# Tuning a minibinder against a MarR family regulator

The starting design is a helical minibinder of 77 residues, modelled against a MarR family transcriptional regulator from Bacteroidota.

Target sequence: MQNKKDIKMPVGTKALILSKHYYGVLSKSLEKIDLERYYSVLYFLNENNGCNQQCICNNLAIDKTAMVKVIDHLIKSDLVDRVINPDDRREHFIKLTKKGLKQTEEVVRSFMAIDAEIFSTISKEDQETFINVLDKLSFNLKALPSNDLFFNYKKTARKSRKNNSKALA

Starting binder: ELRPMTEEEFEEFVDLAEEVIEESGGKLAAAYGAVDEFVAEHNLDPVSMAQLYDLAYKLNFEYAAEQAALEDEEEEQ

The predicted pose of the binder on its target:
Amino acid sequence: MQNKKDIKMPVGTKALILSKHYYGVLSKSLEKIDLERYYSVLYFLNENNGCNQQCICNNLAIDKTAMVKVIDHLIKSDLVDRVINPDDRREHFIKLTKKGLKQTEEVVRSFMAIDAEIFSTISKEDQETFINVLDKLSFNLKALPSNDLFFNYKKTARKSRKNNSKALA
Amino acid sequence: ELRPMTEEEFEEFVDLAEEVIEESGGKLAAAYGAVDEFVAEHNLDPVSMAQLYDLAYKLNFEYAAEQAALEDEEEEQ
């Protein structure tokens, strides 16, 4: 059910619902790709050069311990490499290999196909305006006081606490 | 009518999400489906809903990380 005049929502709620539906479509599109679990890391590396592991963690808001496991796996699979930063030999960038770039193309094509479909009835001018307005809204929101809504959840600590409760019961 | 999530509901959701994620083999869509159902069942407000989507994403990534580590250990044997 698309935008009916009788349904009113704040802009933030509309954006959240749009994002949810987008990722539902994306998840379905990625089911046929062996790398679905890692799509966010692969896509990030495809779009961003010169990022170490901490940089990836910060940008994806993912726990460092989990990210290390995923990066090590991708290295073992020959999809990414650690490359010495030529300006600081103590730092390694994470970079897609030639194989990793090739396999990441499927993830990129999924995003492009979804965007092409959802914008199919919308002019290029309106699409560009929409993106520009989104960027302006994001900029304006960053200037406002806000709470941090994202959890720093650690599964290992929770499991340890839960197991201790069972032992005492 | 809509209300914030309680601490007990947070713990209940984590258990539900972990089960759904494992059963699906790490599908984010399944984790997000669990959020939708839980939000509706508990009449949760939009702030709680946003927090649960973020949590579901992180739980799903943690599952992927655990599977990656297990697969790597099996290949070394």

Binding has not been measured, so every structure and effect described here is a computed prediction.

The binder's third helix supplies most of the interface. Its F61 sits among target V41, I62, A66, M67 and V70, and its A65 lies against target A66 and K69. Acidic residues on the first helix pair with target R158 and K162, while the second helix reaches target K20. Each trial is made from the best design so far, called the reference, and compared with it.

## The third helix and its neighbors

What follows from L to I at position 55 together with F to I at position 61? Predicted affinity decreases sharply. In the reference, binder L55 has no stable target contact, while F61 fills a hydrophobic patch. The variant cannot be placed reliably. Losing the broad aromatic ring is the likelier cause, though the changes are not separated.

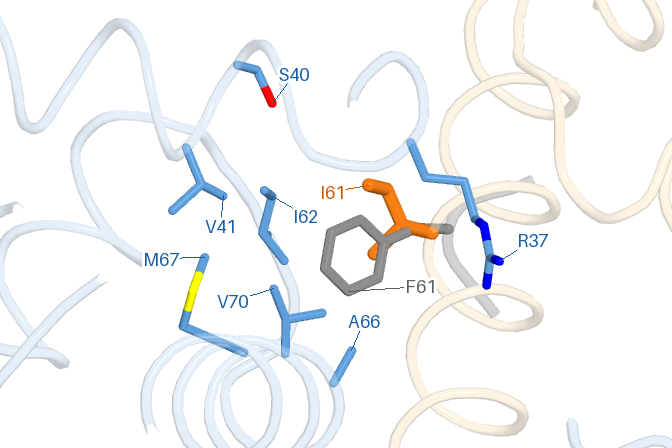
F to I at position 61, with the old side chain gray, the new one orange, and target residues including V41, I62, M67 and V70 blue. Throughout, dashed lines are the polar contacts of just the one model drawn; the text goes by what most predictions agree on, which may be fewer bonds.

How does L to E at position 70, farther along the helix, fare? The design ranks about the same, and the reference stays. Neither side chain holds a contact with the target, which probably explains the tolerance, although a few contacts shift elsewhere.

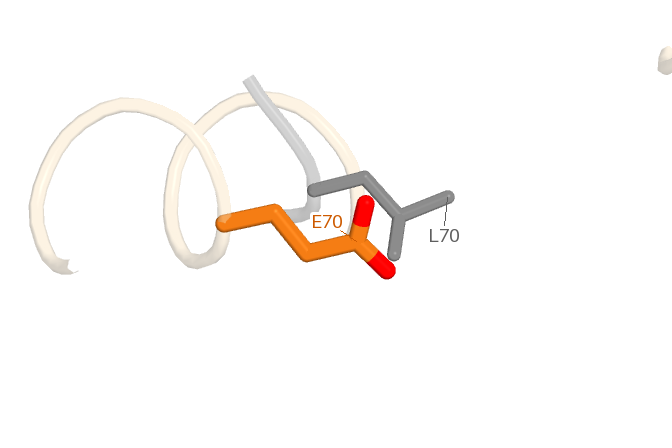
L to E at position 70, with no target residue near enough to show.

On the second helix, what comes of A to K at position 29 with D to S at position 36? The pair is expected to reduce affinity. Binder A29 only grazes target S27, whereas K29 forms a salt bridge with target E31 and a backbone hydrogen bond with E36. However, the salt bridges from binder D36 to target K20 and from binder K27 to target E36 disappear. The losses may outweigh the gains.

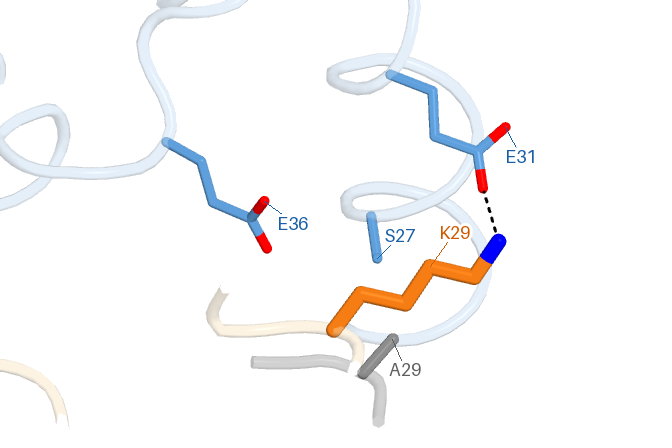
A to K at position 29, beside target S27, E31 and E36.

Back on the third helix, what about F to T at position 61 with E to Q at position 62? The design ranks far worse, and no dependable binding arrangement emerges. Binder E62 only brushes target A66 and K155, so suspicion falls on position 61, where a small, polar threonine would cover little of the hydrophobic patch.

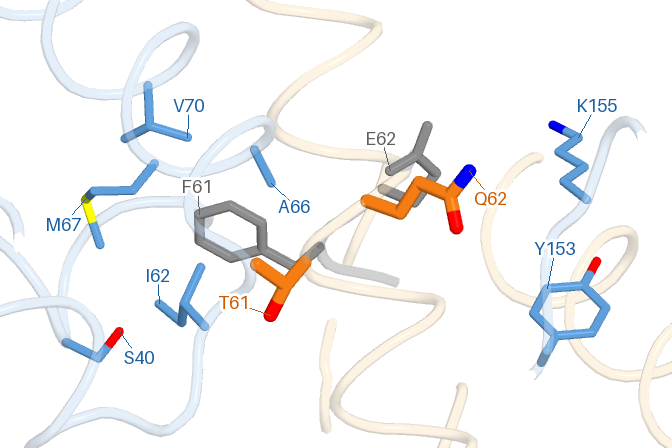
F to T at position 61 and E to Q at position 62, with target I62, A66, M67, V70, Y153 and K155.

What does K to L at position 58 do alone? Predicted affinity decreases. Binder K58 rests against target A61, while leucine only skims A61 and F150. Lysine's long, flexible chain may provide reach that the branched leucine lacks.

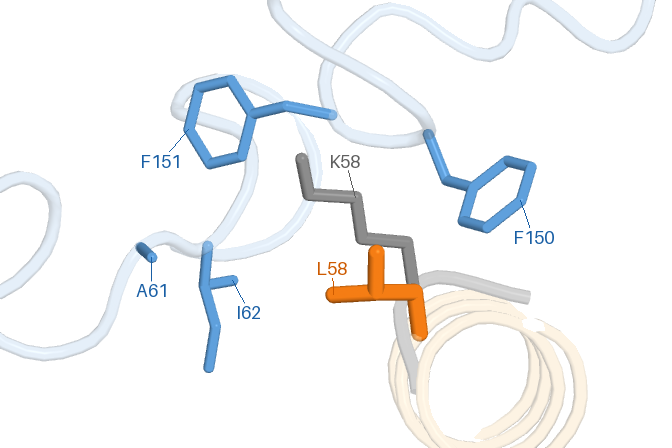
K to L at position 58, near target A61, I62, F150 and F151.

How do D to V at position 54 and A to N at position 64 combine? Predicted affinity is essentially unchanged, and neither change is kept. Binder V54 lies against target F150, as the aspartate does. Binder N64 keeps alanine's contact with target R37 and adds a hydrogen bond. First-helix contacts with target Y153 and R158 are lost, perhaps offsetting the gains.

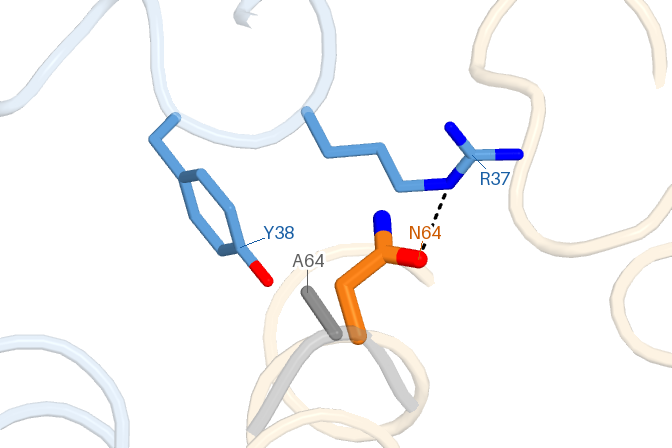
A to N at position 64, beside target R37 and Y38.

What if D to V at position 54 comes instead with D to W at position 72? This design ranks far worse. Binder D72 in the reference hydrogen-bonds to target H73 and lies against K76; the variant has no trustworthy placement. Since V54 is tolerated in the previous trial, the likelier problem is a bulky, uncharged ring at this polar site.

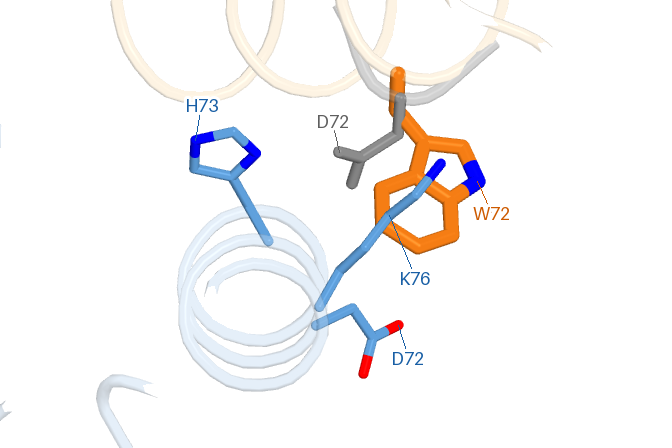
D to W at position 72, with the variant overlaid on the reference pose near target D72, H73 and K76.

## Along the target helix from A66 to K76

What is the effect of A to D at position 65? It is expected to reduce affinity greatly. The methyl group of binder A65 fits against target A66 and K69, and with aspartate the complex becomes uncertain. Although the lysine offers an opposite charge, there may be too little room for a carboxylate and the water around it.

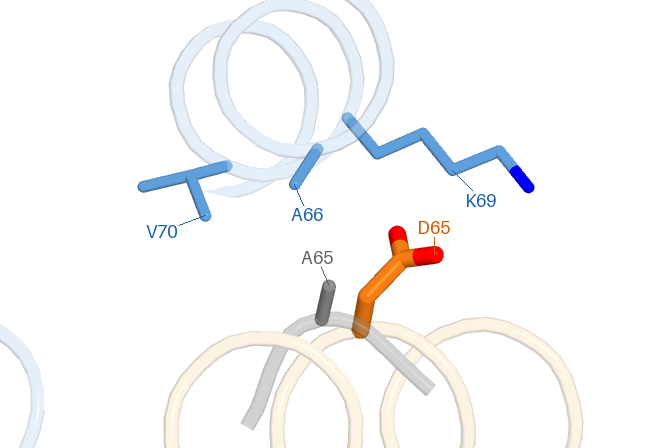
A to D at position 65, facing target A66, K69 and V70.

Where does A to S at position 29 with D to E at position 72 land? It ranks worse. Binder S29 gains a hydrogen bond to target S27, and E72 keeps one to target H73 while forming a salt bridge with K76. Packing is lost between binder position 72 and target H73, and between binder A69 and target K69. These mixed contacts do not clearly explain the decline.

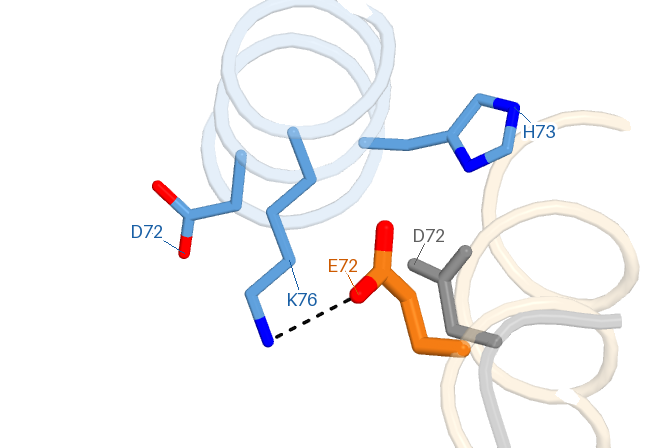
D to E at position 72, near target D72, H73 and K76.

What happens when K to L at position 58 joins A to N at position 65? Predicted affinity decreases steeply. The original residues touch target A61, A66 and K69, but the variant finds no convincing fit. L58 alone costs less, suggesting that asparagine adds a penalty, perhaps through crowding.

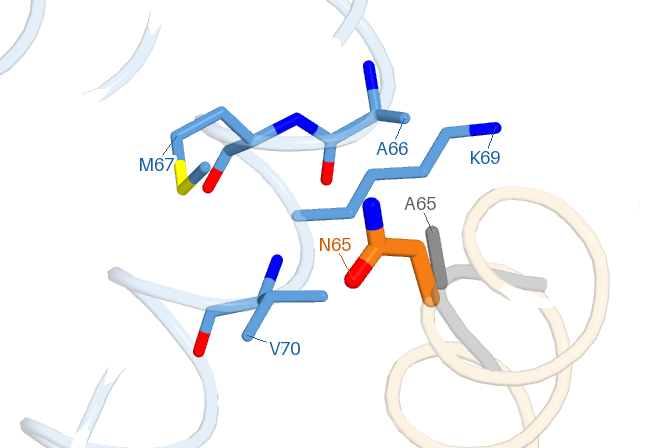
A to N at position 65, with the variant overlaid on the reference pose near target A66, M67, K69 and V70.

How does L to D at position 28 with F to Y at position 61 compare? The design ranks worse. Binder D28 turns a glancing contact with target Y39 into a hydrogen bond. Binder Y61 still meets target V41 and I62 but loses A66, M67 and V70. The added hydroxyl may suit this nonpolar patch poorly, though D28 could also contribute.

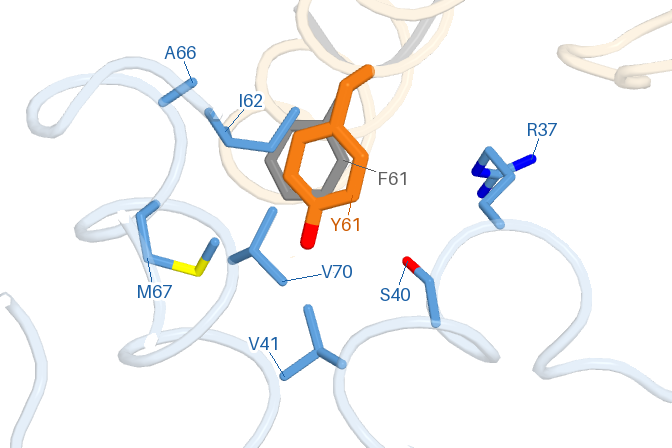
F to Y at position 61, among target V41, I62, A66, M67 and V70.

And D to Y at position 15 with A to V at position 65? Together they are expected to reduce affinity greatly, and the binder's placement is unresolved. Tyrosine lacks the charge that pairs binder D15 with target R158 and K162, while valine adds bulk facing target A66 and K69. Either could be responsible.

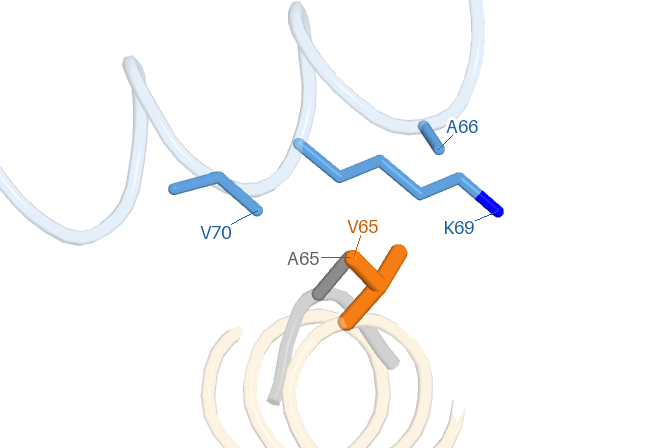
A to V at position 65, facing target A66, K69 and V70.

## The third helix opposite target F150, R37 and K69

What does D to N at position 54 bring? The ranking holds about level, so the reference remains. Binder D54 packs against target F150, and asparagine touches it only lightly. Together with the valine trials, this suggests that the negative charge here is dispensable.

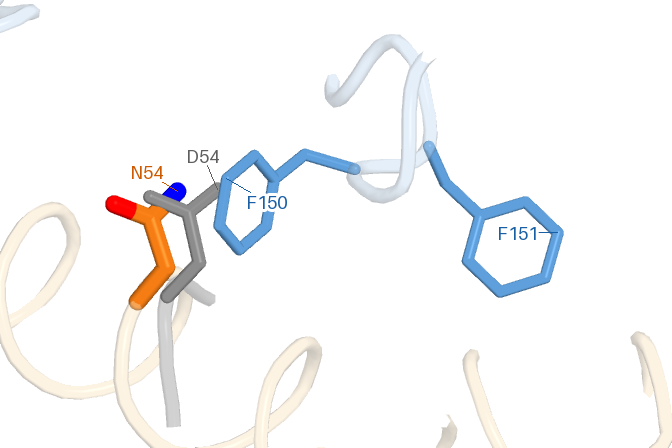
D to N at position 54, beside target F150 and F151.

How does the design respond to A to Q at position 64? Predicted affinity hardly moves, and the change is not retained. Like asparagine, glutamine adds a hydrogen bond to target R37. Binder G25 and Q67 lose their contacts with that arginine, so the new bond may simply replace existing interactions.

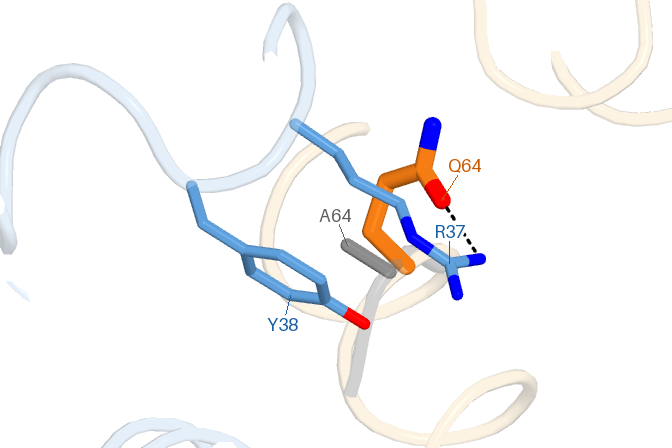
A to Q at position 64, beside target R37 and Y38.

One residue along, what about A to I at position 65? The design ranks far worse. Alanine's fit against target A66 and K69 gives way to a complex that cannot be modelled with confidence. Hydrophobic isoleucine and charged aspartate each do this alone, which points to size as the shared problem.

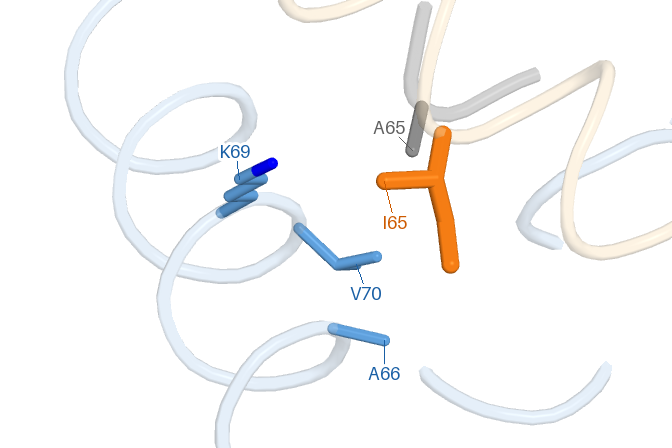
A to I at position 65, facing target A66, K69 and V70.

## Around target L60 and K20

What results from L to A at position 55 with Y to R at position 57? Predicted affinity increases, and this design becomes the reference. Binder Y57 hydrogen-bonds to target S40 and leans on I62; R57 instead bonds to the backbone of target L60 and A61. Arginine is well suited to donating hydrogen bonds to exposed loop carbonyls. Binder A55 only grazes target F151, so R57 seems the likelier contributor, but the pair shares the credit.

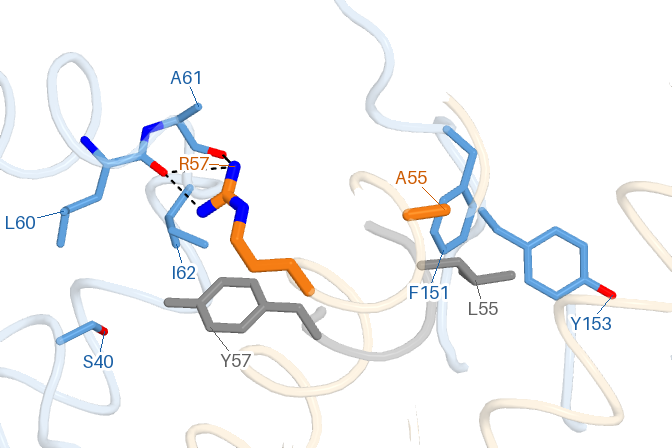
Y to R at position 57 and L to A at position 55, with target S40, L60, A61, I62 and F151.

From this reference, what does R to S at position 57 do? It ranks worse, so arginine stays. The hydrogen bonds to target L60 and A61 vanish, and serine makes no lasting contact, presumably because it is too short. This supports a role for R57 without showing how much A55 contributes.

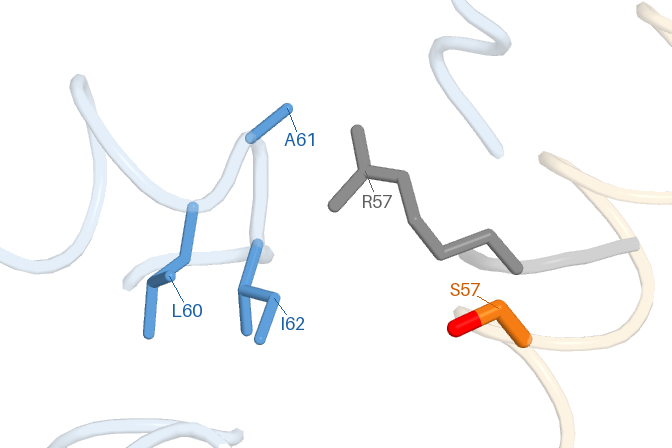
R to S at position 57, near target L60, A61 and I62.

A helical turn earlier, what comes of Y to F at position 53? The change is expected to enhance affinity and is carried forward. Binder Y53 lies against target L16 and K20, while F53 keeps only K20. Elsewhere, binder L28 gains contacts with target S27, E36 and Y39, while binder K27, Y32 and D36 lose some packing. Removing the hydroxyl may let the binder settle differently, but the local contacts alone do not explain the gain.

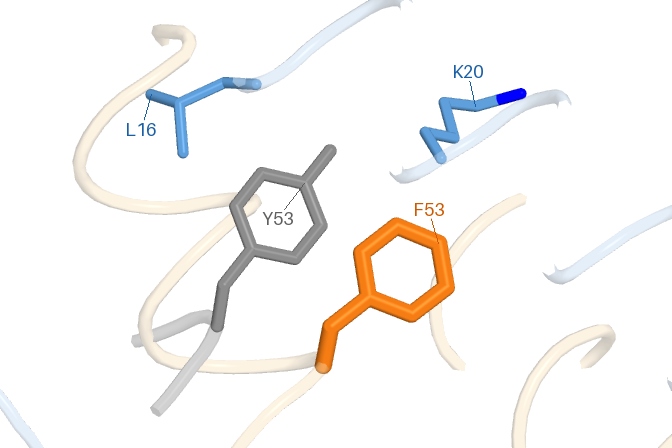
Y to F at position 53, beside target L16 and K20.

## The interface as a whole

The best design combines Y to F at position 53, L to A at position 55 and Y to R at position 57. It ranks far better than the start, and its interface is predicted with confidence.

Final binder: ELRPMTEEEFEEFVDLAEEVIEESGGKLAAAYGAVDEFVAEHNLDPVSMAQLFDAARKLNFEYAAEQAALEDEEEEQ

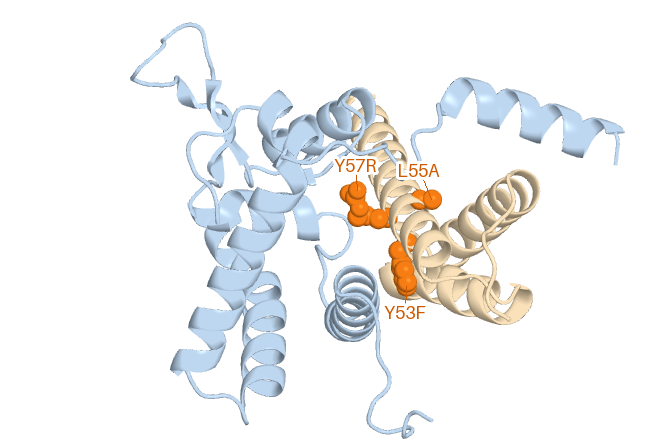
The final complex, with the target pale blue, the binder pale orange, and side chains that differ from the start as orange spheres.

The predictions favor a third helix that presents phenylalanine at position 61 to the target's hydrophobic patch and alanine at position 65 to target A66 and K69. Every design replacing either ranks worse, although only position 65 is tested alone. They also favor arginine at binder position 57 to reach the target's loop backbone, accompanied here by A55, along with lysine over leucine at 58 and phenylalanine over tyrosine at 53.

More tentatively, since the evidence comes from paired changes, they favor keeping binder D15, D36 and D72 opposite the target's basic residues. Binder positions 54, 64 and 70 appear tolerant, and extra hydrogen bonds from position 64 bring no predicted gain. The changes to avoid are those that enlarge position 65, remove or hydroxylate the ring at 61, or cut position 57 down to a side chain too short to reach the target.